# Mutations in a minibinder against a Rhizobium DUF2249 protein

The target is a DUF2249 domain-containing protein from Rhizobium.

Target sequence: MTVVEDHILKLDVREIPRVERHPRIFGMLNSLLPDYQLILTVDHDPVPLYYHLEMHYDGMFGWEYLSRGPEIWEVRIRRKKHEGCNCNCGGGH

Starting binder: PSEEERRRYQEIMLEEGRRILKLLGERVPFTEEEYREAMLELRAAIREGNIGRYWVILEDAWVEKAKEEEQQQ

A model of the two together, with the target as the first chain:
Amino acid sequence: MTVVEDHILKLDVREIPRVERHPRIFGMLNSLLPDYQLILTVDHDPVPLYYHLEMHYDGMFGWEYLSRGPEIWEVRIRRKKHEGCNCNCGGGH
Amino acid sequence: PSEEERRRYQEIMLEEGRRILKLLGERVPFTEEEYREAMLELRAAIREGNIGRYWVILEDAWVEKAKEEEQQQ
């Protein structure tokens, strides 16, 4: 059950068969446009997924816990606009 | 794809799984037997091309260790 609101996709995998969860998660992550995010709901701390994103995507995704269990975990995974800025952007540097 | 390219891809997937297990073991220690058993299961899932099961194996390894540590506290 994916709900799309301005730049936000939502996926609750607790109702999805276990062997289908990560394929579904990766399908959604690979389709995210820059600045879009996936709010993922799971029944445990998804640490293996975190390490995979850190190792495989080289900082492409931001990771933020929205809820830290113990029974319901929510994580915001945001596709970053651009890894590096080659200009002196927006006064912020 | 050639047989060699398939074997190379499978080895890459197995190495990635091994690195994730190592990182998990740094948070909650795994015994050598636990690593070996997880690696055997990952190898089997990779040979079957079963990406879903590959991830179930990694998630189960993490959840079982995290629960054991919480119960010991």

All structures and changes in binding described here are computed predictions, not measurements.

## Arg19Leu, Arg27Ala and Glu59Gln

In the starting binder, Arg19 rests on target Met55 and Arg27 on target Val47 and Tyr51. Binder Glu59 lies against target His22, His44 and Pro48 and hydrogen-bonds to His44. With all three replaced, predicted affinity decreases sharply.

Leu19 still meets target Met55, but Ala27 has no stable contact, and Gln59 trades the glutamate's interactions for a hydrogen bond to the target's Asp45 backbone. Losing a carboxylate beside the histidines may be costly, though its share is unknown.

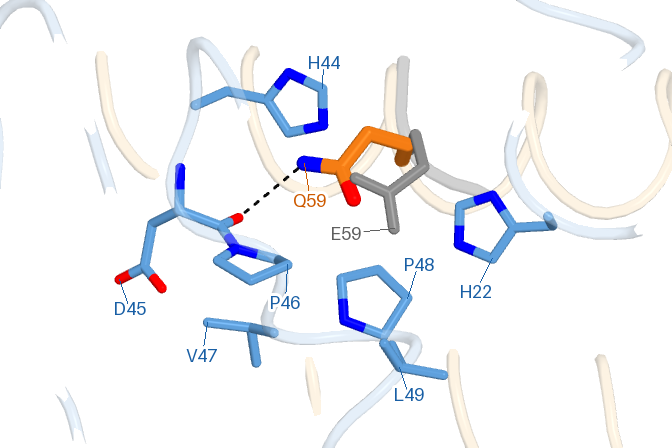
Glu59Gln near target His22, His44, Asp45 and Pro48, with the old side chain gray, the new one orange and target residues blue. Dashes in these pictures mark polar contacts in a single prediction; the description keeps to bonds found in a majority of the models.

## Gly52Ala and Trp55Leu

Binder Gly52 only grazes target Val19 and Pro23, while Trp55 covers target His22, Phe26, Pro48 and His52. The variant comes out far behind in the prediction.

Ala52 gains contact with Pro23, but Leu55 misses Pro48, as does binder Ile20 now. Leucine may be too short for this largely ring-lined site, or the added methyl at position 52 may shift the helix.

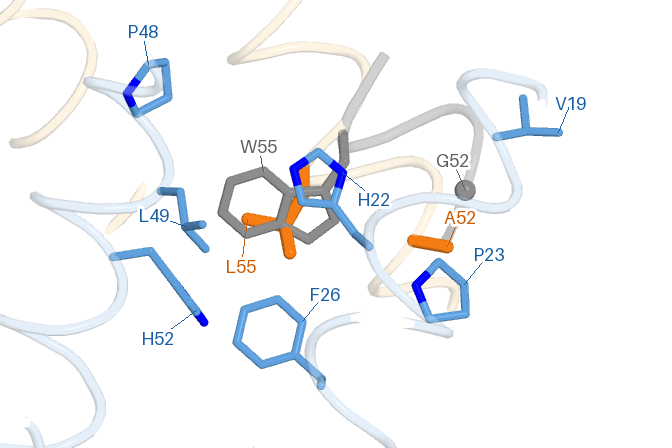
Trp55Leu and Gly52Ala with target Val19, His22, Pro23, Phe26, Pro48 and His52.

## Leu23Phe and Leu58Met

Binder Leu23 sits on target Tyr51 and Met55, and Leu58 just brushes target Pro48. This pair ranks worse than the parent sequence. Both new side chains keep the same partners, so the contacts do not explain the decline.

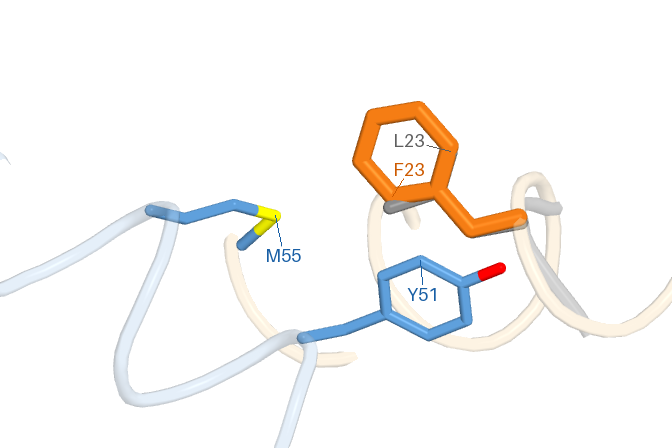
Leu23Phe beside target Tyr51 and Met55.

## Ile20Leu, Gly52Ser and Glu59Gly

Binder Ile20 nestles among target Pro48, His52 and Met55. It changes together with Gly52, near target Val19 and Pro23, and Glu59, the partner of target His44. The mutations are predicted to destabilize the complex severely.

No reliable binding arrangement emerges. Glycine removes the side chain at position 59 and tends to weaken helices, but the other mutations may also contribute.

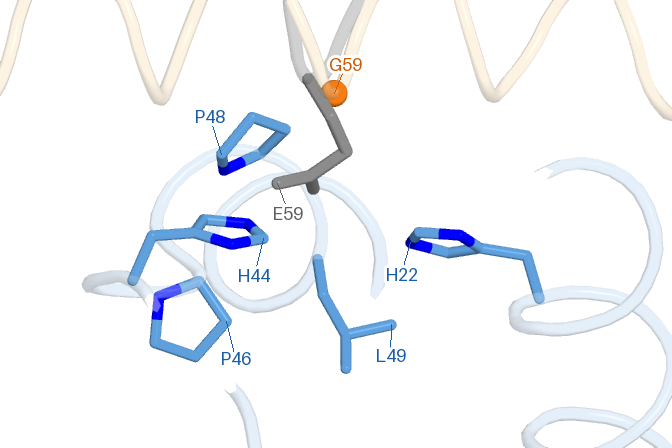
Glu59Gly, with the variant laid onto the parent's pose, near target His22, His44 and Pro48.

## Glu34Asp and Trp55Met

Binder Glu34 has no lasting contact with the target, whereas Trp55 spans target His22, Phe26, Pro48 and His52. Predicted affinity increases, and the variant becomes the parent sequence.

Binder Met55 keeps all the tryptophan's partners, and Asp34 stays off the interface. On the binder's first helix, Arg27 gains a hydrogen bond to target Tyr51, Glu16 reaches target Met55, and Ile20 exchanges target Pro48 for Tyr51. Slimmer than tryptophan and longer than leucine, methionine may fill the site while letting that helix settle, although its effect is not isolated.

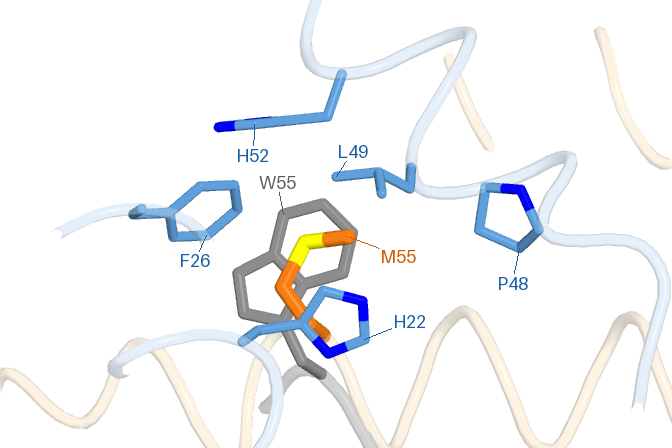
Trp55Met among target His22, Phe26, Pro48 and His52.

## Arg43Glu and Glu48Ala

Arg43 and Glu48, on the binder's second helix, have no steady partners on the target. The prediction is essentially unchanged, and the parent sequence stays. The replacements also make no contact, suggesting that charge here matters little.

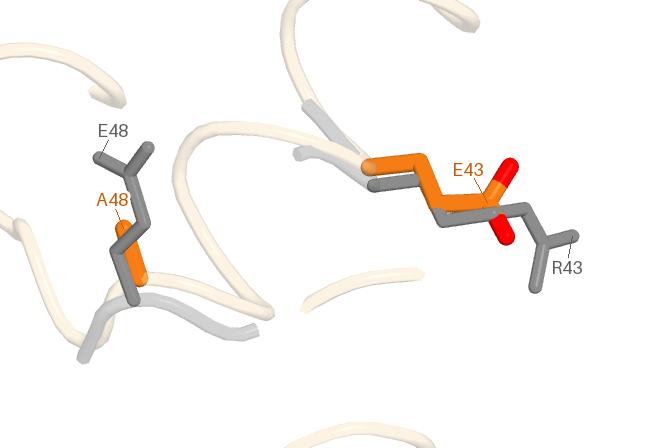
Arg43Glu and Glu48Ala, with no target residue close enough to draw.

## Arg27His, Ile51Phe and Glu59Gln

Binder Arg27 touches target Val47 and hydrogen-bonds to Tyr51, Ile51 leans on target Phe26, and Glu59 engages target His22 and His44. The variant ranks much worse.

His27 keeps the hydrogen bond but loses Val47. Phe51 spreads across target His22, Phe26 and His52, perhaps crowding binder Met55, which loses Phe26. Gln59 again leaves His44 for the target's Asp45 backbone, a switch that has now twice accompanied a large predicted loss.

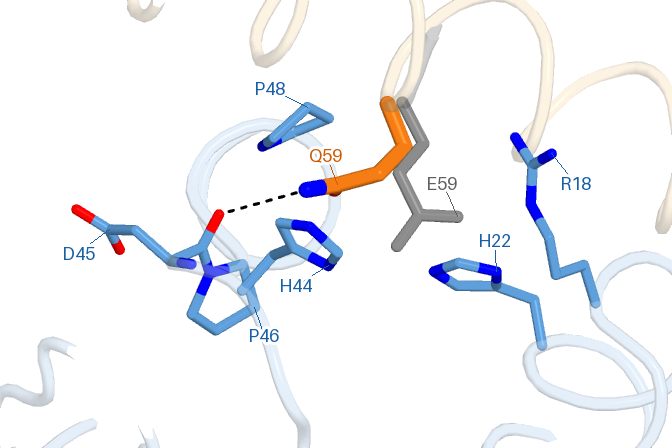
Glu59Gln with target His22, His44, Asp45 and Pro48.

## Ile20Tyr and Gly52Tyr

Binder Ile20 now contacts target Tyr51, His52 and Met55, and Gly52 lies close to target Val19 and Pro23. The two tyrosines are expected to reduce affinity greatly. The binder has no dependable placement, plausibly because one or both rings exceed the available space.

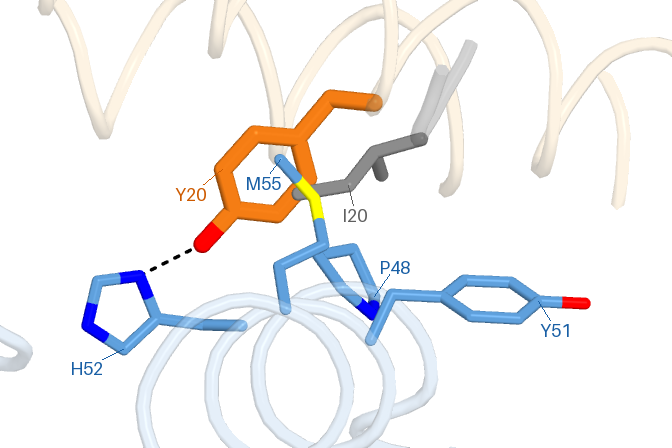
Ile20Tyr with target Pro48, Tyr51, His52 and Met55.

## Glu59Thr and Asp60Ile

Binder Glu59 hydrogen-bonds to target His44, and its neighbor Asp60 forms a salt bridge with target Arg18. Predicted affinity falls steeply, and the modelled pose becomes uncertain. The variant removes adjacent negative charges facing arginine and histidine, and its beta-branched replacements suit a helix poorly. Either could account for the loss.

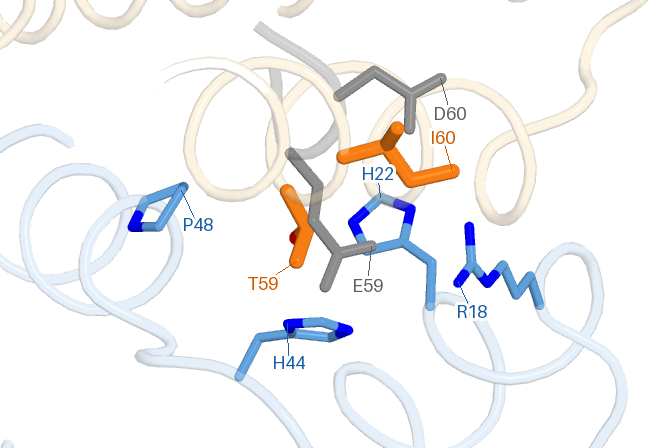
Glu59Thr and Asp60Ile near target Arg18, His22, His44 and Pro48.

## Glu16Leu, Met55Leu and Val63Thr

Binder Glu16 lies against target Met55 and His56, with a hydrogen bond to the latter. The binder's own Met55 touches target His22, Phe26, Pro48 and His52, and Val63 meets target His44. In the prediction, this combination comes out far behind.

Leu16 keeps its neighbors but cannot make the hydrogen bond, while Thr63 stays on His44. Leu55 retains only His22 and Phe26, and binder Ile20 and Ile51 lose target Met55 and Phe26, respectively. As before, leucine seems to fill the site poorly.

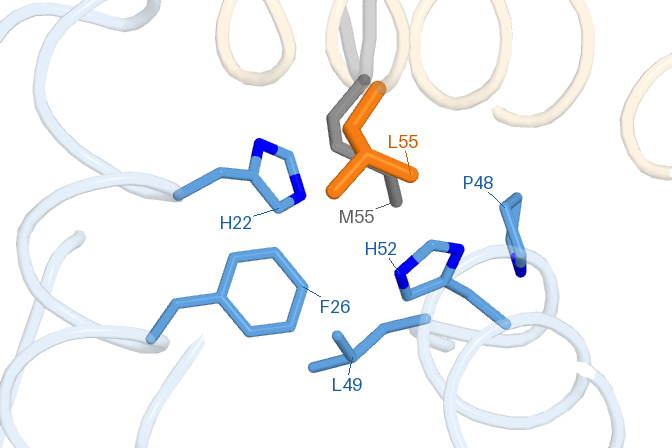
Met55Leu among target His22, Phe26, Pro48 and His52.

## Leu40Ala, Val56Ala and Gln72Ala

Binder Val56 rests on target Arg18 and Val19, while Leu40 and Gln72 have no persistent target contact. The three alanines are predicted to stabilize the complex, and all pass into the parent sequence.

Ala56 keeps the same partners and the other two remain off the interface, so the contacts offer no clear explanation. Alanine's preference for helices, or a closer fit at position 56, may help.

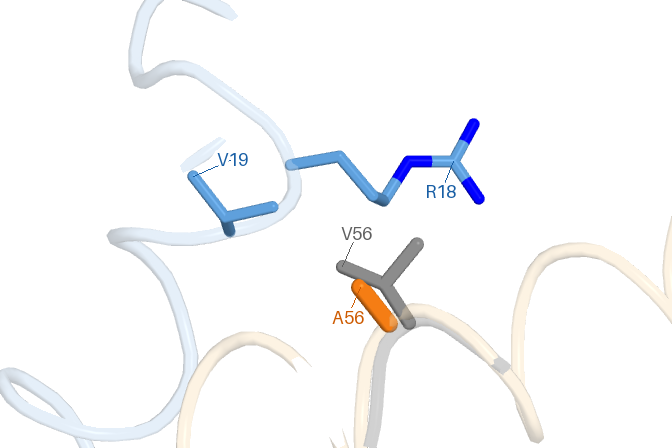
Val56Ala beside target Arg18 and Val19.

## Ile20Lys, Arg27Ser and Glu59Asp

Binder Ile20 is surrounded by target Pro48, Tyr51, His52 and Met55, and Arg27 engages target Val47 and Tyr51. Glu59 now hydrogen-bonds to the target's Leu49 backbone as well as His44. The variant ranks far worse and yields no trustworthy pose.

Lysine brings charge into a largely nonpolar patch, and serine shortens position 27. Aspartate preserves the charge at position 59 but may lack the reach.

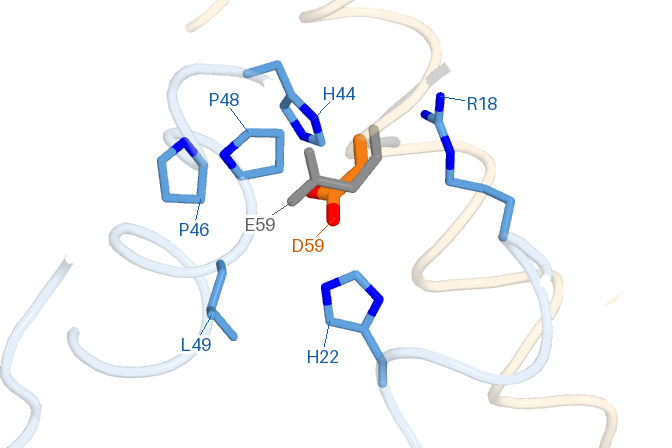
Glu59Asp, with the variant laid onto the parent's pose, near target His22, His44, Pro48 and Leu49.

## Tyr9Met, Gly17Ala and Pro29Arg

Binder Tyr9 and Gly17 lie in the first helix and Pro29 in the following loop, none in steady contact with the target. Predicted affinity decreases.

The new residues also stay clear of the target, and binder Met55 regains a contact with target Pro48 that the parent lacks. The contacts do not account for the loss, which may arise within the binder's fold.

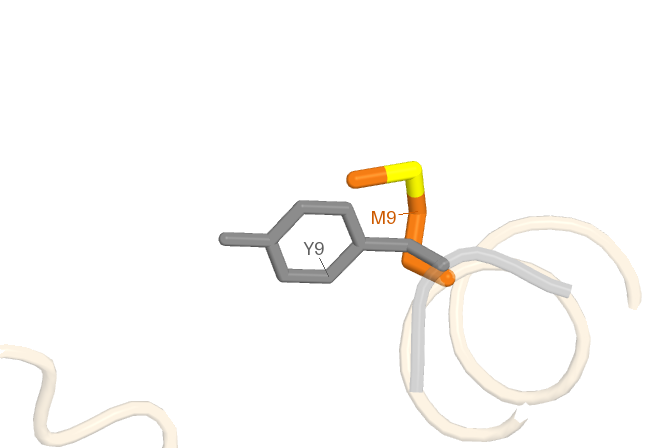
Tyr9Met, with no target residue near enough to show.

## Arg19Met and Glu48Ala

Binder Arg19 leans on target Met55, and Glu48 has no stable target partner. The variant ranks about level with the parent sequence and is not adopted. Met19 preserves the contact, which suggests that it depends on the nonpolar stretch of the side chain more than on charge.

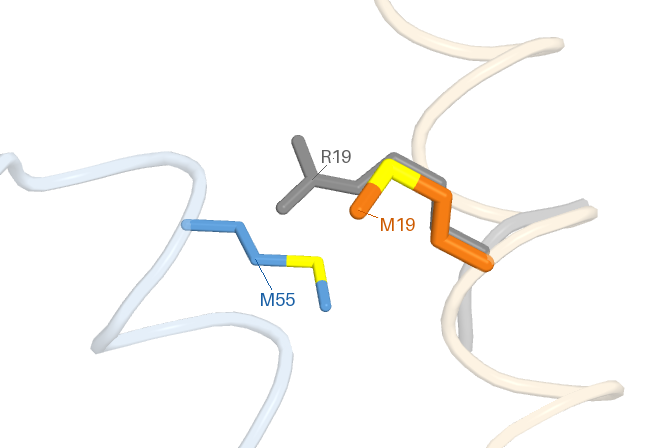
Arg19Met beside target Met55.

## Arg19Asn, Ile20Tyr and Glu59His

Binder Arg19 and Ile20 both touch target Met55, with Ile20 also on Pro48, Tyr51 and His52, while Glu59 bonds to target His44 and the Leu49 backbone. These mutations are expected to reduce affinity drastically.

No convincing complex is modelled. The result agrees with earlier variants that alter Ile20 or Glu59, but cannot separate their effects.

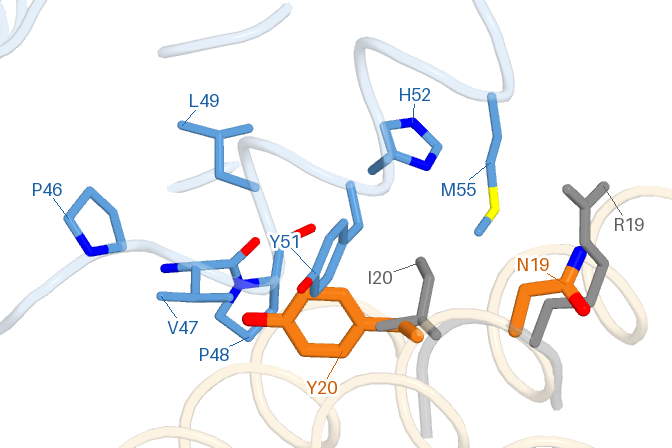
Ile20Tyr and Arg19Asn, with the variant laid onto the parent's pose, near target Pro48, Tyr51, His52 and Met55.

## Arg19Met and Ile51Val

Binder Arg19 contacts target Met55, and Ile51 contacts target Phe26. Predicted affinity holds roughly steady, so the parent sequence is retained. Both contacts survive, and the smaller valine appears sufficient to reach Phe26.

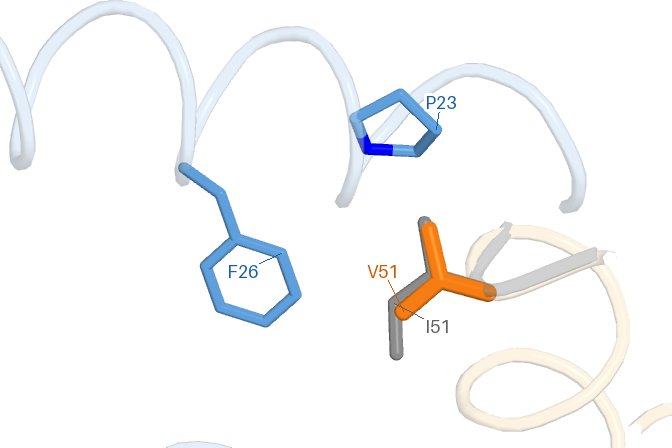
Ile51Val near target Pro23 and Phe26.

## Arg19Met and Pro29Arg

Binder Arg19, on target Met55, changes along with the loop residue Pro29, which has no regular target contact. The pair comes out behind in the prediction.

Met19 keeps its partner, and Arg29 gains none. Because Arg19Met appears in two neutral variants and Pro29Arg in another that ranks worse, the proline's loss is the likelier cause. Its rigid ring may shape the loop.

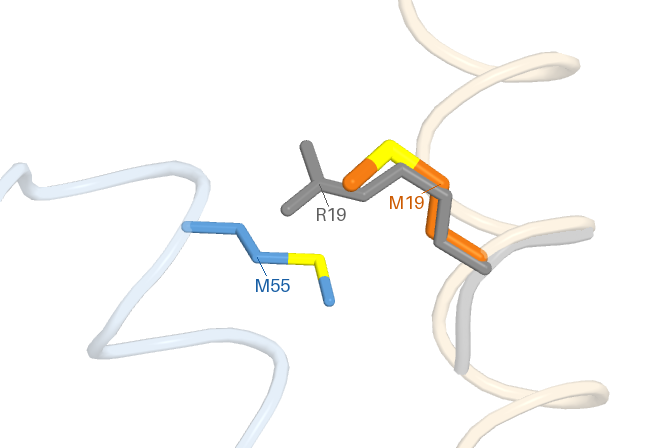
Arg19Met against target Met55.

## Gly49Leu and Ala66Lys

Neither Gly49, in the loop before the binder's third helix, nor Ala66, within that helix, contacts the target steadily. The variant is predicted to destabilize the complex strongly.

The binder adopts a different pose, though neither new residue forms a stable contact. The turn may require a backbone geometry that glycine permits and leucine resists.

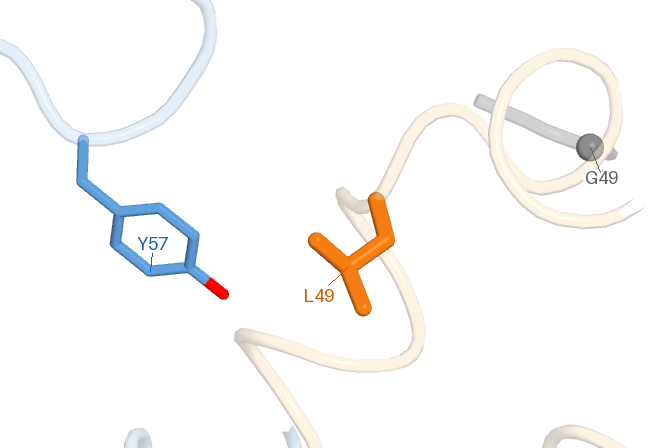
Gly49Leu near target Tyr57, with the old binder laid onto the new pose.

## The final design

The best design carries Glu34Asp, Leu40Ala, Trp55Met, Val56Ala and Gln72Ala. It ranks far better than the starting binder, and its interface is predicted with confidence.

Final sequence: PSEEERRRYQEIMLEEGRRILKLLGERVPFTEEDYREAMAELRAAIREGNIGRYMAILEDAWVEKAKEEEQAQ

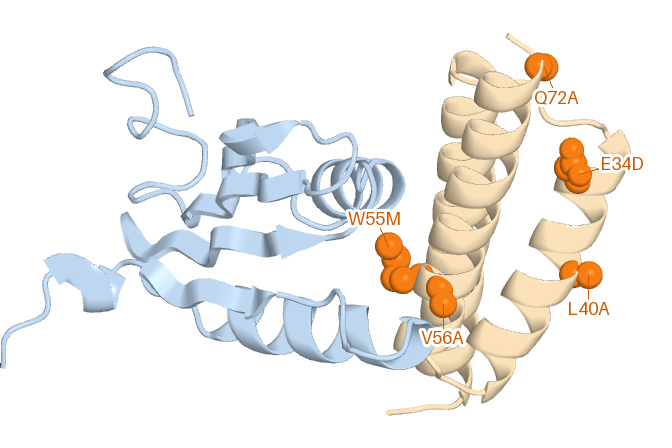
The final complex, with the target pale blue, the binder pale orange and side chains that differ from the start as orange spheres.

## What the predictions favor

The predictions favor nonpolar packing on the target's Val47, Pro48, Tyr51, His52 and Met55, supplied by binder Ile20, Leu23, Leu24, Leu58 and Trp62. Against target His22, Phe26 and His52, they favor a long, flexible methionine at binder position 55, supported by isoleucine or valine at 51. Alanine suffices at 56, and position 19 accepts arginine or methionine.

Polar contacts border this packing. Binder Glu59 bonds to target His44 and the Leu49 backbone, Asp60 pairs with Arg18, Glu16 with His56, Arg27 with Tyr51, and Trp62 with the Asp45 backbone.

Every variant that replaces binder Glu59, Ile20, Arg27 or Gly52, or puts leucine at 55, ranks far worse, although always in combination with other mutations. The predictions argue for avoiding those changes and for keeping the binder's loop residues Pro29 and Gly49, while charges at positions 43 and 48 appear freer to vary.